# Reading a Nanobody Interface, One Mutation at a Time

The target was a transcriptional repressor from Eubacteriales, possibly only one domain of it. The binder was a nanobody, a single antibody domain that usually grips its target through three variable loops, CDR1, CDR2 and CDR3. Residues are numbered sequentially along each chain as shown.

Target sequence: MNGKISRQGRQVLAVLSERRVHLTAEEIVRLLPDVGQATVYRSLEQLERLGQIRKLNLGKRSAYYEYARENHMHFVCDRCHEVIDVACDVTGVAREAGALFGHRVDRVEVTAGGLCAACIAQEQKEQQ

Starting binder sequence: QVQLVESGGGLVQPGGSLRLSCAASGFTLRFRTMGWFRQDPGKEREFVAALRWRYDIIAYADSVKGRFTISRDNAKNTLYLQMNNPKPEDTAVYYCARAKAGPLQFEPEDYEYWGQGTQVTVSS

The predicted pose of the binder on its target:
Amino acid sequence: MNGKISRQGRQVLAVLSERRVHLTAEEIVRLLPDVGQATVYRSLEQLERLGQIRKLNLGKRSAYYEYARENHMHFVCDRCHEVIDVACDVTGVAREAGALFGHRVDRVEVTAGGLCAACIAQEQKEQQ
Amino acid sequence: QVQLVESGGGLVQPGGSLRLSCAASGFTLRFRTMGWFRQDPGKEREFVAALRWRYDIIAYADSVKGRFTISRDNAKNTLYLQMNNPKPEDTAVYYCARAKAGPLQFEPEDYEYWGQGTQVTVSS
């Protein structure tokens, strides 16, 4: 870890690891004014390659980034594009994916999509 | 009915302070970015500050960094802009707005609800 991640890369990692957040690259740039924009993007690519963060291509506009954690899935709202973590043991999905033909499963991501409760309520108000 | 209402504008001396408020009713702000914009007559609305409500993540325009502070009060469903050390060039109508989405947004077209504005005048 220490030999592969610069001080500025560790700053990027800390933004994602200290809280449960789902941030765009631009938001991370804004949170780190002392780190150049190009350095933030390179750091995100390196951290993803190292498996320390995940890139989530869940919205129309920009990818979200999160700290890599086990045993959760995502709910993604189609209207507001917020990402909600749902605690979930996904290891059963990995076993099923590998069992039929002997595949080696190196990663599993589970996503549910739809409309969050807040957006449902807002649509009901807009229809009244 | 959804509504954003700004208040707290007025005349302020250079080097003084002023606090703007934006009260929201009729919708939740939890999954949205809120923003402050300002506008001179005949010009486009200019980004001032934004806050992603869920995570309390904040961005400022370069022209106001270190002088203005955006904040929120969850219990009152209210956004604030504390304006310290205002300059004559900060004179404008200030608007509160709610973005279409949760992540930070910086352009007026990314915002879907707007208040009516409150005038801030910094004497020269």
């Amino acid at each position: 870890m220490n030999g592969k991640i610069s001080r500025q890369g560790r700053q990027v990692l800390a933004v994602l690891s200290e809280r449960r957040v789902h941030l765009t690259a631009e938001e991370i740039v804004r949170l780190l004014p002392d780190v150049g924009q190009a350095t933030v993007y390179r750091s995100l690519e390196q951290l993803e390659r190292l498996g320390q963060i995940r890139k989530l291509n869940l919205g129309k506009r920009s990818a979200y980034y999160e700290y890599a954690r086990e045993n959760h899935m995502h709910f993604v709202c189609d209207r507001c594009h917020e990402v909600i973590d749902v605690a979930c043991d996904v290891t059963g999905v990995a076993r099923e994916a590998g069992a039929l033909f002997g595949h080696r499963v190196d990663r599993v991501e589970v996503t549910a999509g739809g409309l969050c409760a807040a957006c449902i309520a807002q649509e009901q108000k807009e229809q009244q | 009915q959804v509504q954003l209402v700004e208040s707290g504008g007025g005349l302020v001396q250079p080097g003084g302070s002023l606090r703007l408020s934006c009260a929201a009713s009729g919708f939740t702000l939890r999954f949205r970015t809120m923003g402050w914009f300002r506008q001179d007559p005949g010009k486009e609305r200019e980004f001032v500050a934004a806050l992603r409500w869920r995570y309390d993540i904040i961005a400022y325009a370069d022209s106001v960094k270190g002088r203005f502070t955006i904040s929120r009060d969850n219990a009152k469903n209210t956004l604030y802009l504390q304006m310290n050390n205002p300059k004559p060039e900060d004179t404008a109508v200030y608007y509160c707005a709610r973005a279409k989405a949760g992540p930070l947004q910086f352009e007026p077209e990314d915002y879907e609800y707007w208040g009516q504005g409150t005038q801030v005048t910094v004497s020269s």

All the structures and outcomes below were computed, not measured; they are what a structure prediction model expects, and real binding may differ.

In the starting model, CDR1 lay against the target's strand around Glu82 and the helix that begins near Ala118. CDR2 reached the loop from Arg19 to Leu23 and the neighbouring helix, which carries Glu26, Glu27, Arg30 and Leu31. Its arginines, Arg52 and Arg54, faced the acidic Glu27 and Glu82. CDR3 covered the middle, near the target's Arg61, Tyr64 and Cys80. Each variant below was compared with the parent sequence, meaning the best design so far.

## 1. Arg30→Ser / Ala101→Thr

Following Arg30→Ser / Ala101→Thr, this binder was predicted to bind the target more tightly, and both mutations were carried forward. Binder residue 30, in CDR1, had no lasting contact with the target before or after. Residue 101, in CDR3, changed more: alanine had only grazed the target's Cys80 and His81, whereas threonine packed against both. Threonine's larger side chain may have helped, although the two mutations were not tested apart.

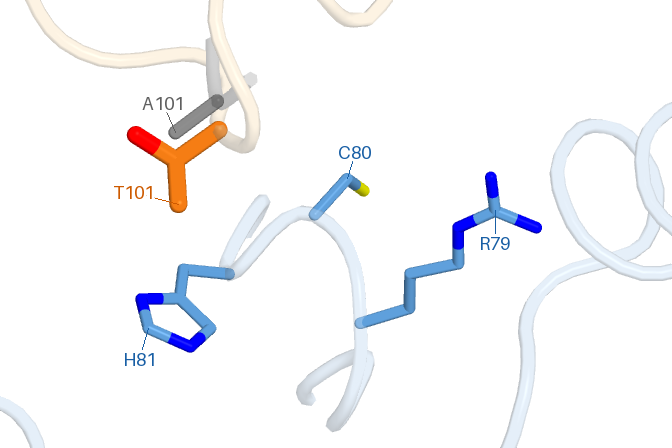
Close-up of Ala101→Thr near the target's Arg79, Cys80 and His81, with the old side chain gray, the new one orange and the target residues blue. Dashes in these pictures mark polar contacts in a single prediction; a bond that most other predictions lack is treated as absent in the text.

## 2. Arg54→Asn

The predicted effect of Arg54→Asn on affinity was strongly detrimental, so the parent sequence stayed as it was. In CDR2, the binder's Arg54 had formed a salt bridge with the target's Glu82 and a hydrogen bond to the backbone of Val83. Asn54 kept neither. Nearby, the binder's Phe31 lost its packing on Cys80 and Cys116, and Arg52 its packing on Glu27. The likely reason is charge: asparagine is neutral and cannot form a salt bridge with Glu82.

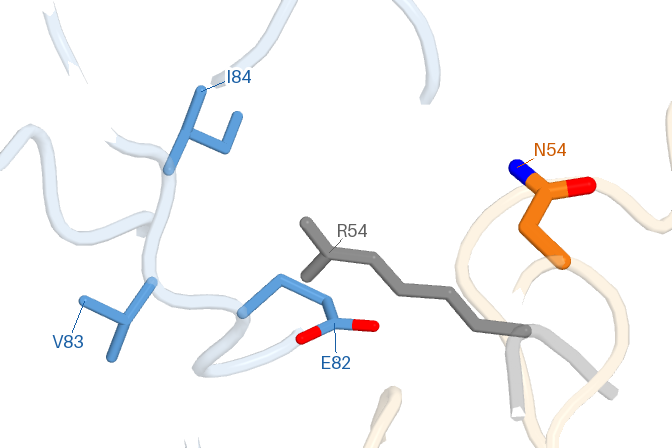
Close-up of Arg54→Asn near the target's Glu82, Val83 and Ile84.

## 3. Ile58→Thr

The Ile58→Thr variant was classified, by prediction, as affinity-enhancing, and it became the new parent sequence. Residue 58 lies in CDR2, where isoleucine had come only marginally near the target's Arg30. Threonine made no stable contact at all, and a salt bridge between the binder's Glu112 and the target's Arg79 disappeared. The contacts therefore do not explain the gain.

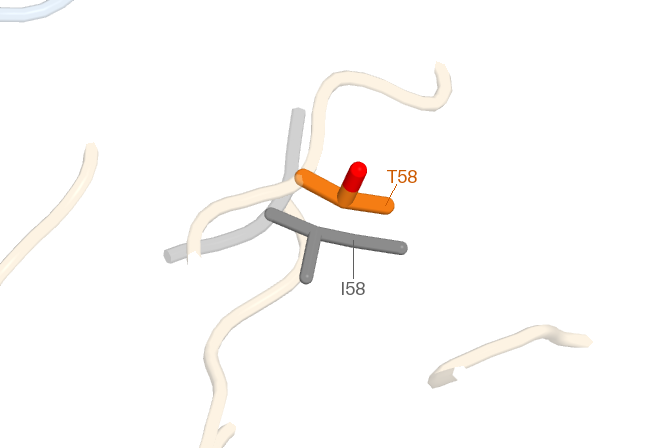
Close-up of Ile58→Thr, with no target residue close enough to be drawn.

## 4. Arg32→Phe / Tyr55→Leu

Following Arg32→Phe / Tyr55→Leu, this binder was predicted to bind the target much less tightly, and neither mutation was kept. In CDR1, Arg32 had packed on the target's Cys80 while sitting near Arg79, a residue of like charge. In CDR2, Tyr55 had packed on Val21 and Leu23, and its side chain had hydrogen-bonded to His22 and to that residue's backbone; its own backbone had bonded to Arg19. The model placed the new residues too uncertainly for their contacts to be read. Leucine's side chain cannot form hydrogen bonds, which may have contributed, but the pair leaves the blame unassigned.

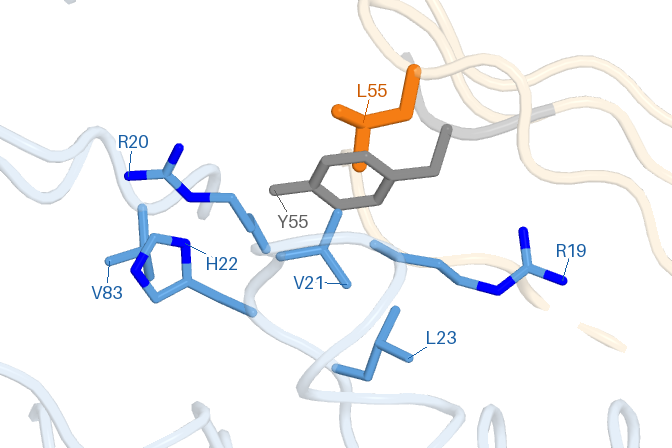
Close-up of Tyr55→Leu near the target's Arg19, Arg20, Val21, His22, Leu23 and Val83.

## 5. Phe27→Leu / Phe31→Glu

The predicted effect of Phe27→Leu / Phe31→Glu on affinity was detrimental, and the parent sequence was retained. Both positions are in CDR1. Residue 27 stayed at the margin of the target's Gln122 with either side chain. Phe31 had packed on Cys80, Glu82, Ile84 and Cys116; Glu31 packed on Cys80, Glu82 and Ala118. The binder's Arg54 also lost its salt bridge with Glu82 and its bond to the Val83 backbone. Placing a negative charge beside the target's Glu82 probably caused repulsion, though the mutations were not separated.

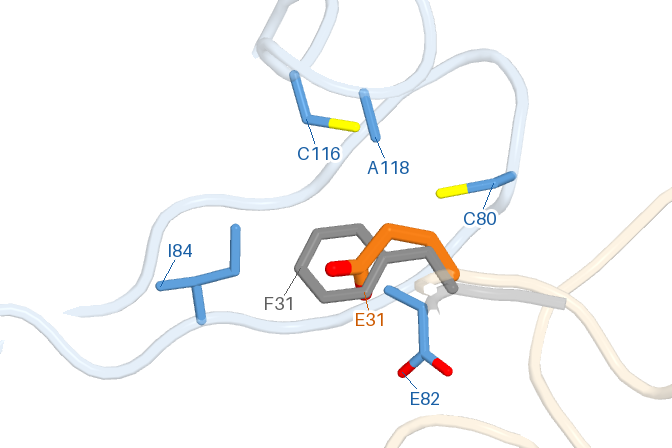
Close-up of Phe31→Glu near the target's Cys80, Glu82, Ile84, Cys116 and Ala118.

## 6. Arg52→Gly

The Arg52→Gly variant was classified, by prediction, as strongly affinity-reducing, and arginine was retained. From CDR2, Arg52 had formed salt bridges with the target's Glu27 and Glu82, packed on Glu27 and hydrogen-bonded to the backbone of His22. Gly52 could not be placed reliably in the model. Glycine has no side chain to replace any of these interactions, which plausibly accounts for the large loss.

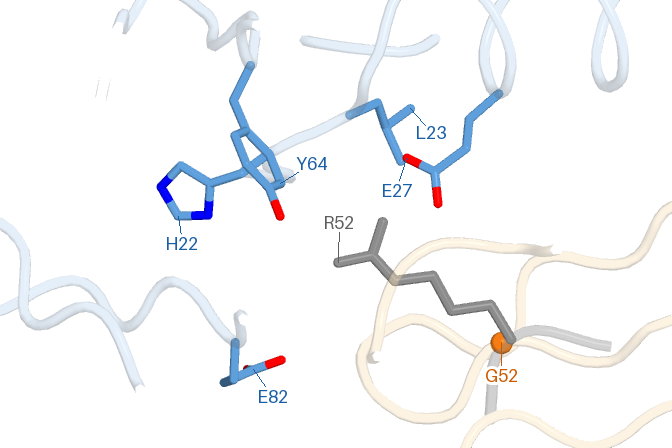
Close-up of Arg52→Gly near the target's His22, Leu23, Glu27, Tyr64 and Glu82.

## 7. Arg54→Lys

Following Arg54→Lys, this binder was predicted to bind the target less tightly, so the mutation was dropped. Lysine is also positively charged, and in CDR2 it preserved both the salt bridge with the target's Glu82 and the hydrogen bond to the Val83 backbone. The recorded losses were in CDR3, where the binder's Gln105 and Asp110 let go of the target's Arg61. Why a change at residue 54 should disturb them is not clear from the contacts.

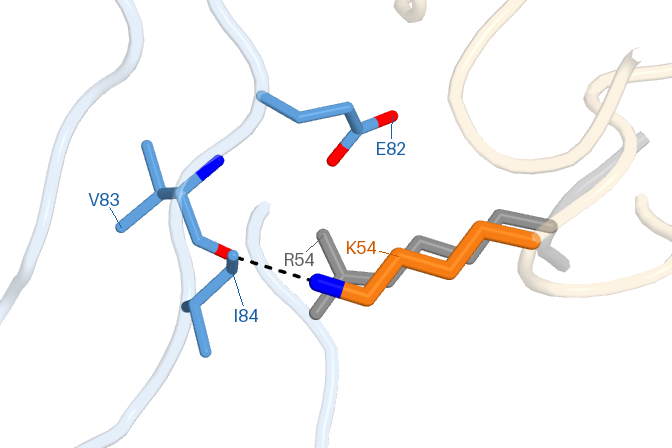
Close-up of Arg54→Lys near the target's Glu82, Val83 and Ile84.

## 8. Thr101→Gly / Pro103→Arg

The predicted effect of Thr101→Gly / Pro103→Arg on affinity was strongly detrimental, and the parent sequence stood. Both residues are in CDR3: Thr101 had packed on the target's Cys80 and His81, and Pro103 on Tyr64. Neither replacement was positioned with confidence. Glycine removed a side chain while arginine added a long, charged one, so either change might have disturbed this packing. The pair cannot say which mattered more.

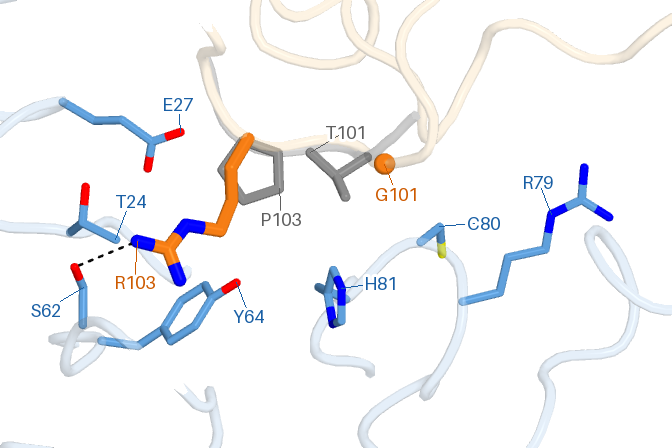
Close-up of Pro103→Arg / Thr101→Gly near the target's Thr24, Glu27, Ser62, Tyr64, Arg79, Cys80 and His81.

## 9. Phe27→Leu / Arg54→Ser

The Phe27→Leu / Arg54→Ser variant was classified, by prediction, as strongly affinity-reducing, and it was set aside. In CDR1, Leu27 remained peripheral, near the target's Gln122 and Lys125. In CDR2, Ser54 lost Arg54's salt bridge with Glu82 and its bond to the Val83 backbone. New contacts appeared elsewhere, including Ile57 of the binder against Arg19 and Val21, without rescuing the prediction. As with asparagine, the missing positive charge is a likely factor, though residue 27 changed too.

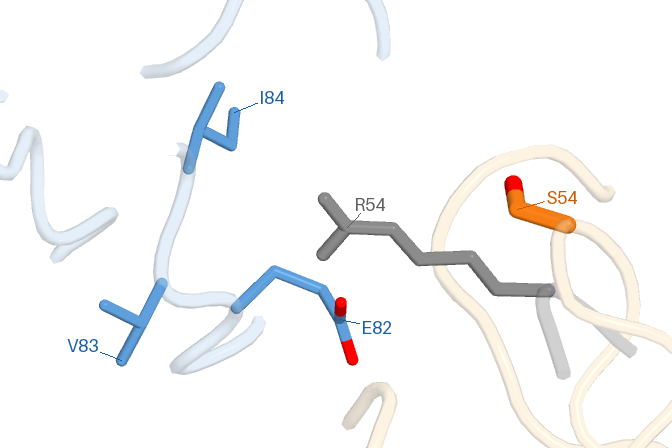
Close-up of Arg54→Ser near the target's Glu82, Val83 and Ile84.

## 10. Gly26→Ser / Trp53→Pro

Following Gly26→Ser / Trp53→Pro, this binder was predicted to bind the target more tightly, and both mutations joined the parent sequence. In CDR1, Gly26 had been only loosely near the target's Lys125; the backbone of Ser26 hydrogen-bonded to Gln122. In CDR2, residue 53 made no firm contact in either form. The binder's Phe31 shifted its packing from Cys80, Glu82 and Ile84 towards Cys119 and Gln122, and Val2 met Glu126. These contacts suggest a closer fit to the helix, but do not show which mutation was responsible.

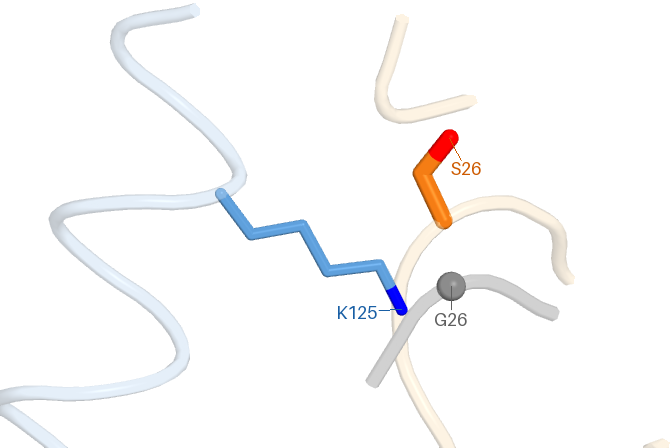
Close-up of Gly26→Ser near the target's Lys125.

## 11. Ser26→Gly / Pro103→Ser

The predicted effect of Ser26→Gly / Pro103→Ser on affinity was strongly detrimental, and both parent residues stayed. In CDR1, Gly26 lost the backbone bond to the target's Gln122. In CDR3, Pro103 had packed on Tyr64 and His81, but Ser103 kept only Tyr64. The binder's Val2 and Arg98 also lost Glu126, and Thr101 lost Cys80. Serine's smaller, more polar side chain may suit the Tyr64–His81 surface less well, but residue 26 could have contributed.

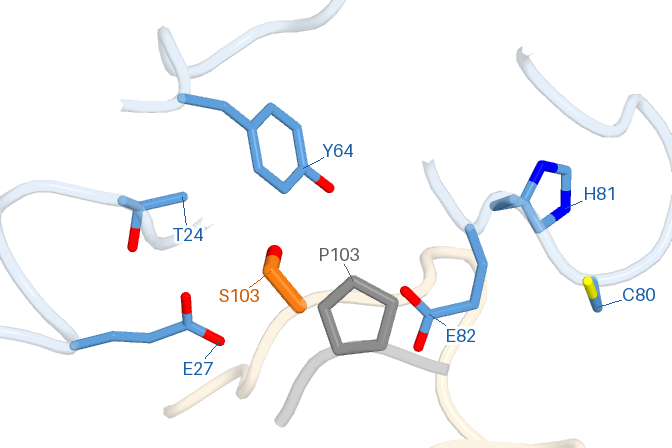
Close-up of Pro103→Ser near the target's Thr24, Glu27, Tyr64, Cys80, His81 and Glu82.

## 12. Arg98→Val

The Arg98→Val variant was classified, by prediction, as roughly affinity-neutral, so the parent sequence was left unchanged. In CDR3, Arg98 had formed a salt bridge with the target's Glu126. Valine, being uncharged, could not, and it found no lasting contact of its own. Phe27 of the binder gained packing on Gln122 and Thr28 a hydrogen bond to Lys125, which may have offset the loss.

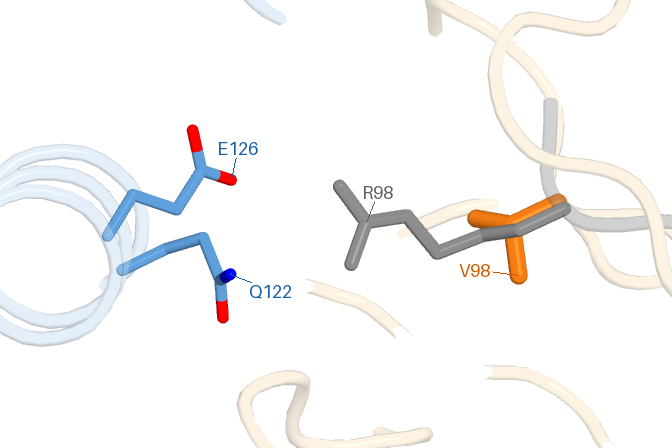
Close-up of Arg98→Val near the target's Gln122 and Glu126.

## 13. Phe31→Val

Following Phe31→Val, this binder was predicted to bind the target more tightly, and valine entered the parent sequence. In CDR1, Phe31 had packed on the target's Ala118, Cys119 and Gln122; Val31 packed on Cys80, Ala118 and Gln122. Beside it, the binder's Thr28 gained hydrogen bonds to Gln122, and Ser26 exchanged its bond to Gln122 for a backbone-to-backbone one with Glu126. A smaller nonpolar side chain may simply have fitted better here.

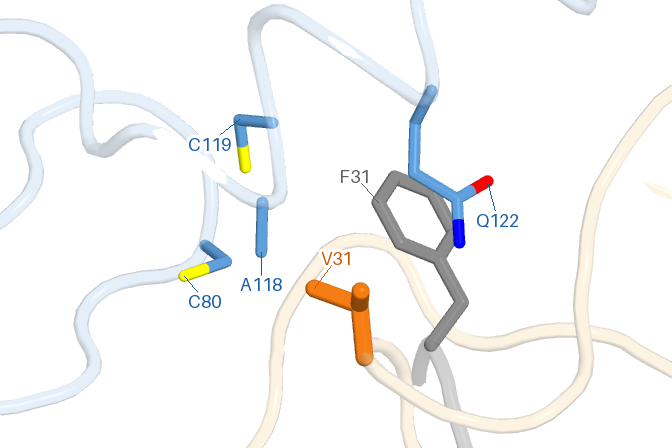
Close-up of Phe31→Val near the target's Cys80, Ala118, Cys119 and Gln122.

## 14. Gly102→Glu

The predicted effect of Gly102→Glu on affinity was strongly detrimental, and glycine was kept. In CDR3, residue 102 held its backbone-to-backbone hydrogen bond with the target's Cys80 in both forms. The new side chain packed on Cys80 and Glu82, while Thr28 of the binder lost contacts with Gln122 and Lys125. The probable problem was repulsion between Glu102 and the target's Glu82, both negatively charged.

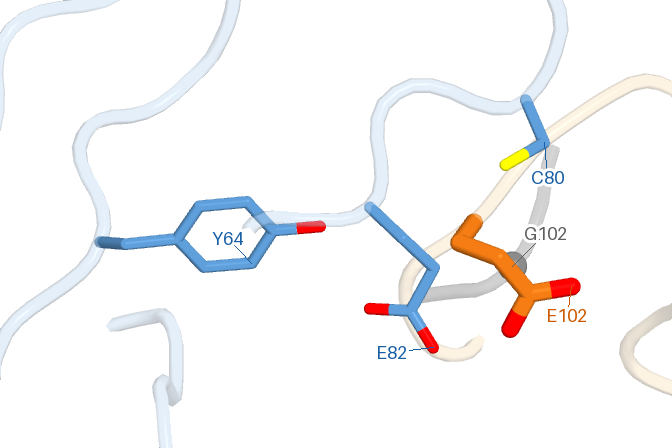
Close-up of Gly102→Glu near the target's Tyr64, Cys80 and Glu82.

## 15. Arg52→Ser / Tyr55→Ile

The Arg52→Ser / Tyr55→Ile variant was classified, by prediction, as strongly affinity-reducing, and neither mutation was adopted. In CDR2, Ser52 lost the salt bridges with the target's Glu27 and Glu82 and merely skimmed Glu27. Ile55 packed on Arg19 and Val21 but lost tyrosine's hydrogen bonds to Arg19 and His22. The binder's Arg54 picked up a salt bridge with Glu27, evidently not enough to compensate. Lost charge and lost hydrogen bonding are both plausible causes, and the pair does not separate them.

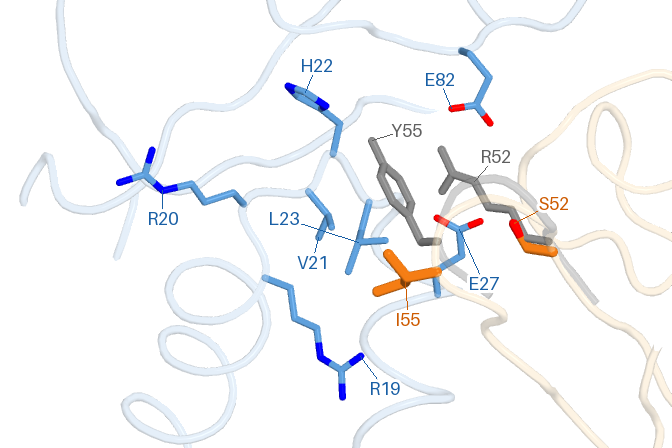
Close-up of Tyr55→Ile / Arg52→Ser near the target's Arg19, Arg20, Val21, His22, Leu23, Glu27 and Glu82.

## 16. Arg98→Lys / Leu104→Thr

Following Arg98→Lys / Leu104→Thr, this binder was predicted to bind the target much less tightly, and the parent sequence was retained. Both positions are in CDR3. Lys98 lost the salt bridge with the target's Glu126. Thr104 kept leucine's backbone hydrogen bond to Glu27 and its packing there, and even added a side-chain hydrogen bond. Since Arg98→Val had been nearly neutral in an earlier parent, the swap of nonpolar leucine for polar threonine is a suspect, but the contacts at 104 do not show why.

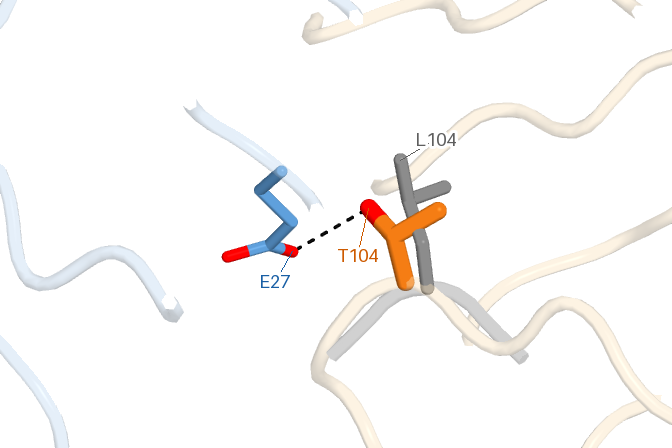
Close-up of Leu104→Thr near the target's Glu27.

## The best design and its lessons

The overall best was the Phe31→Val variant, which also carried Arg30→Ser, Ala101→Thr, Ile58→Thr, Gly26→Ser and Trp53→Pro. It was predicted to bind far more tightly than the starting design.

Final binder sequence: QVQLVESGGGLVQPGGSLRLSCAASSFTLSVRTMGWFRQDPGKEREFVAALRPRYDITAYADSVKGRFTISRDNAKNTLYLQMNNPKPEDTAVYYCARAKTGPLQFEPEDYEYWGQGTQVTVSS

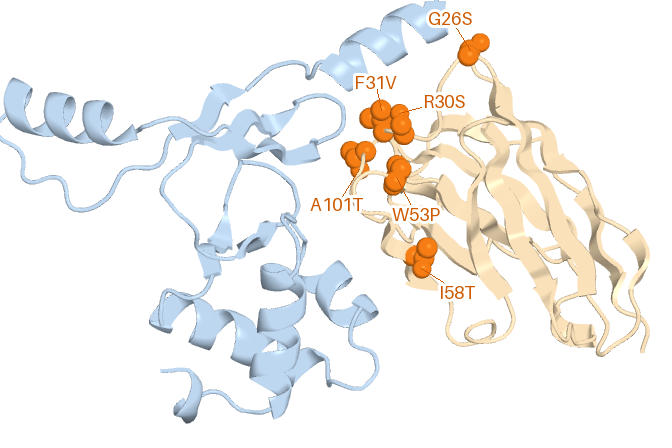
The whole final complex, with the target pale blue, the binder pale orange and the side chains that differ from the start shown as orange spheres.

The predictions favor a binder that meets this target's acidic patch with positive charge. Arginine at binder positions 52 and 54 carried much of the interface, facing the target's Glu27 and Glu82. Neutral replacements at either position went with large predicted losses, and even lysine at 54 was worse than arginine. Negative charge near Glu82 is best avoided: glutamate at 102 was strongly unfavorable, and glutamate at 31 appeared in a weaker pair.

Position 31 favored a compact nonpolar side chain, with valine ahead of phenylalanine. Position 55 seems to want tyrosine, which can both pack and hydrogen-bond around His22, though it was only ever changed alongside another residue. The same caution applies in CDR3, where threonine at 101, proline at 103 and leucine at 104 appear worth keeping. Glycine at 102 has firmer support, having been tested alone.

Not every visible contact mattered equally. Losing the salt bridge from Arg98 to Glu126 cost little when valine replaced it, while Ile58→Thr helped without touching the target. Contacts are a guide to what a mutation might do, not a tally that settles it.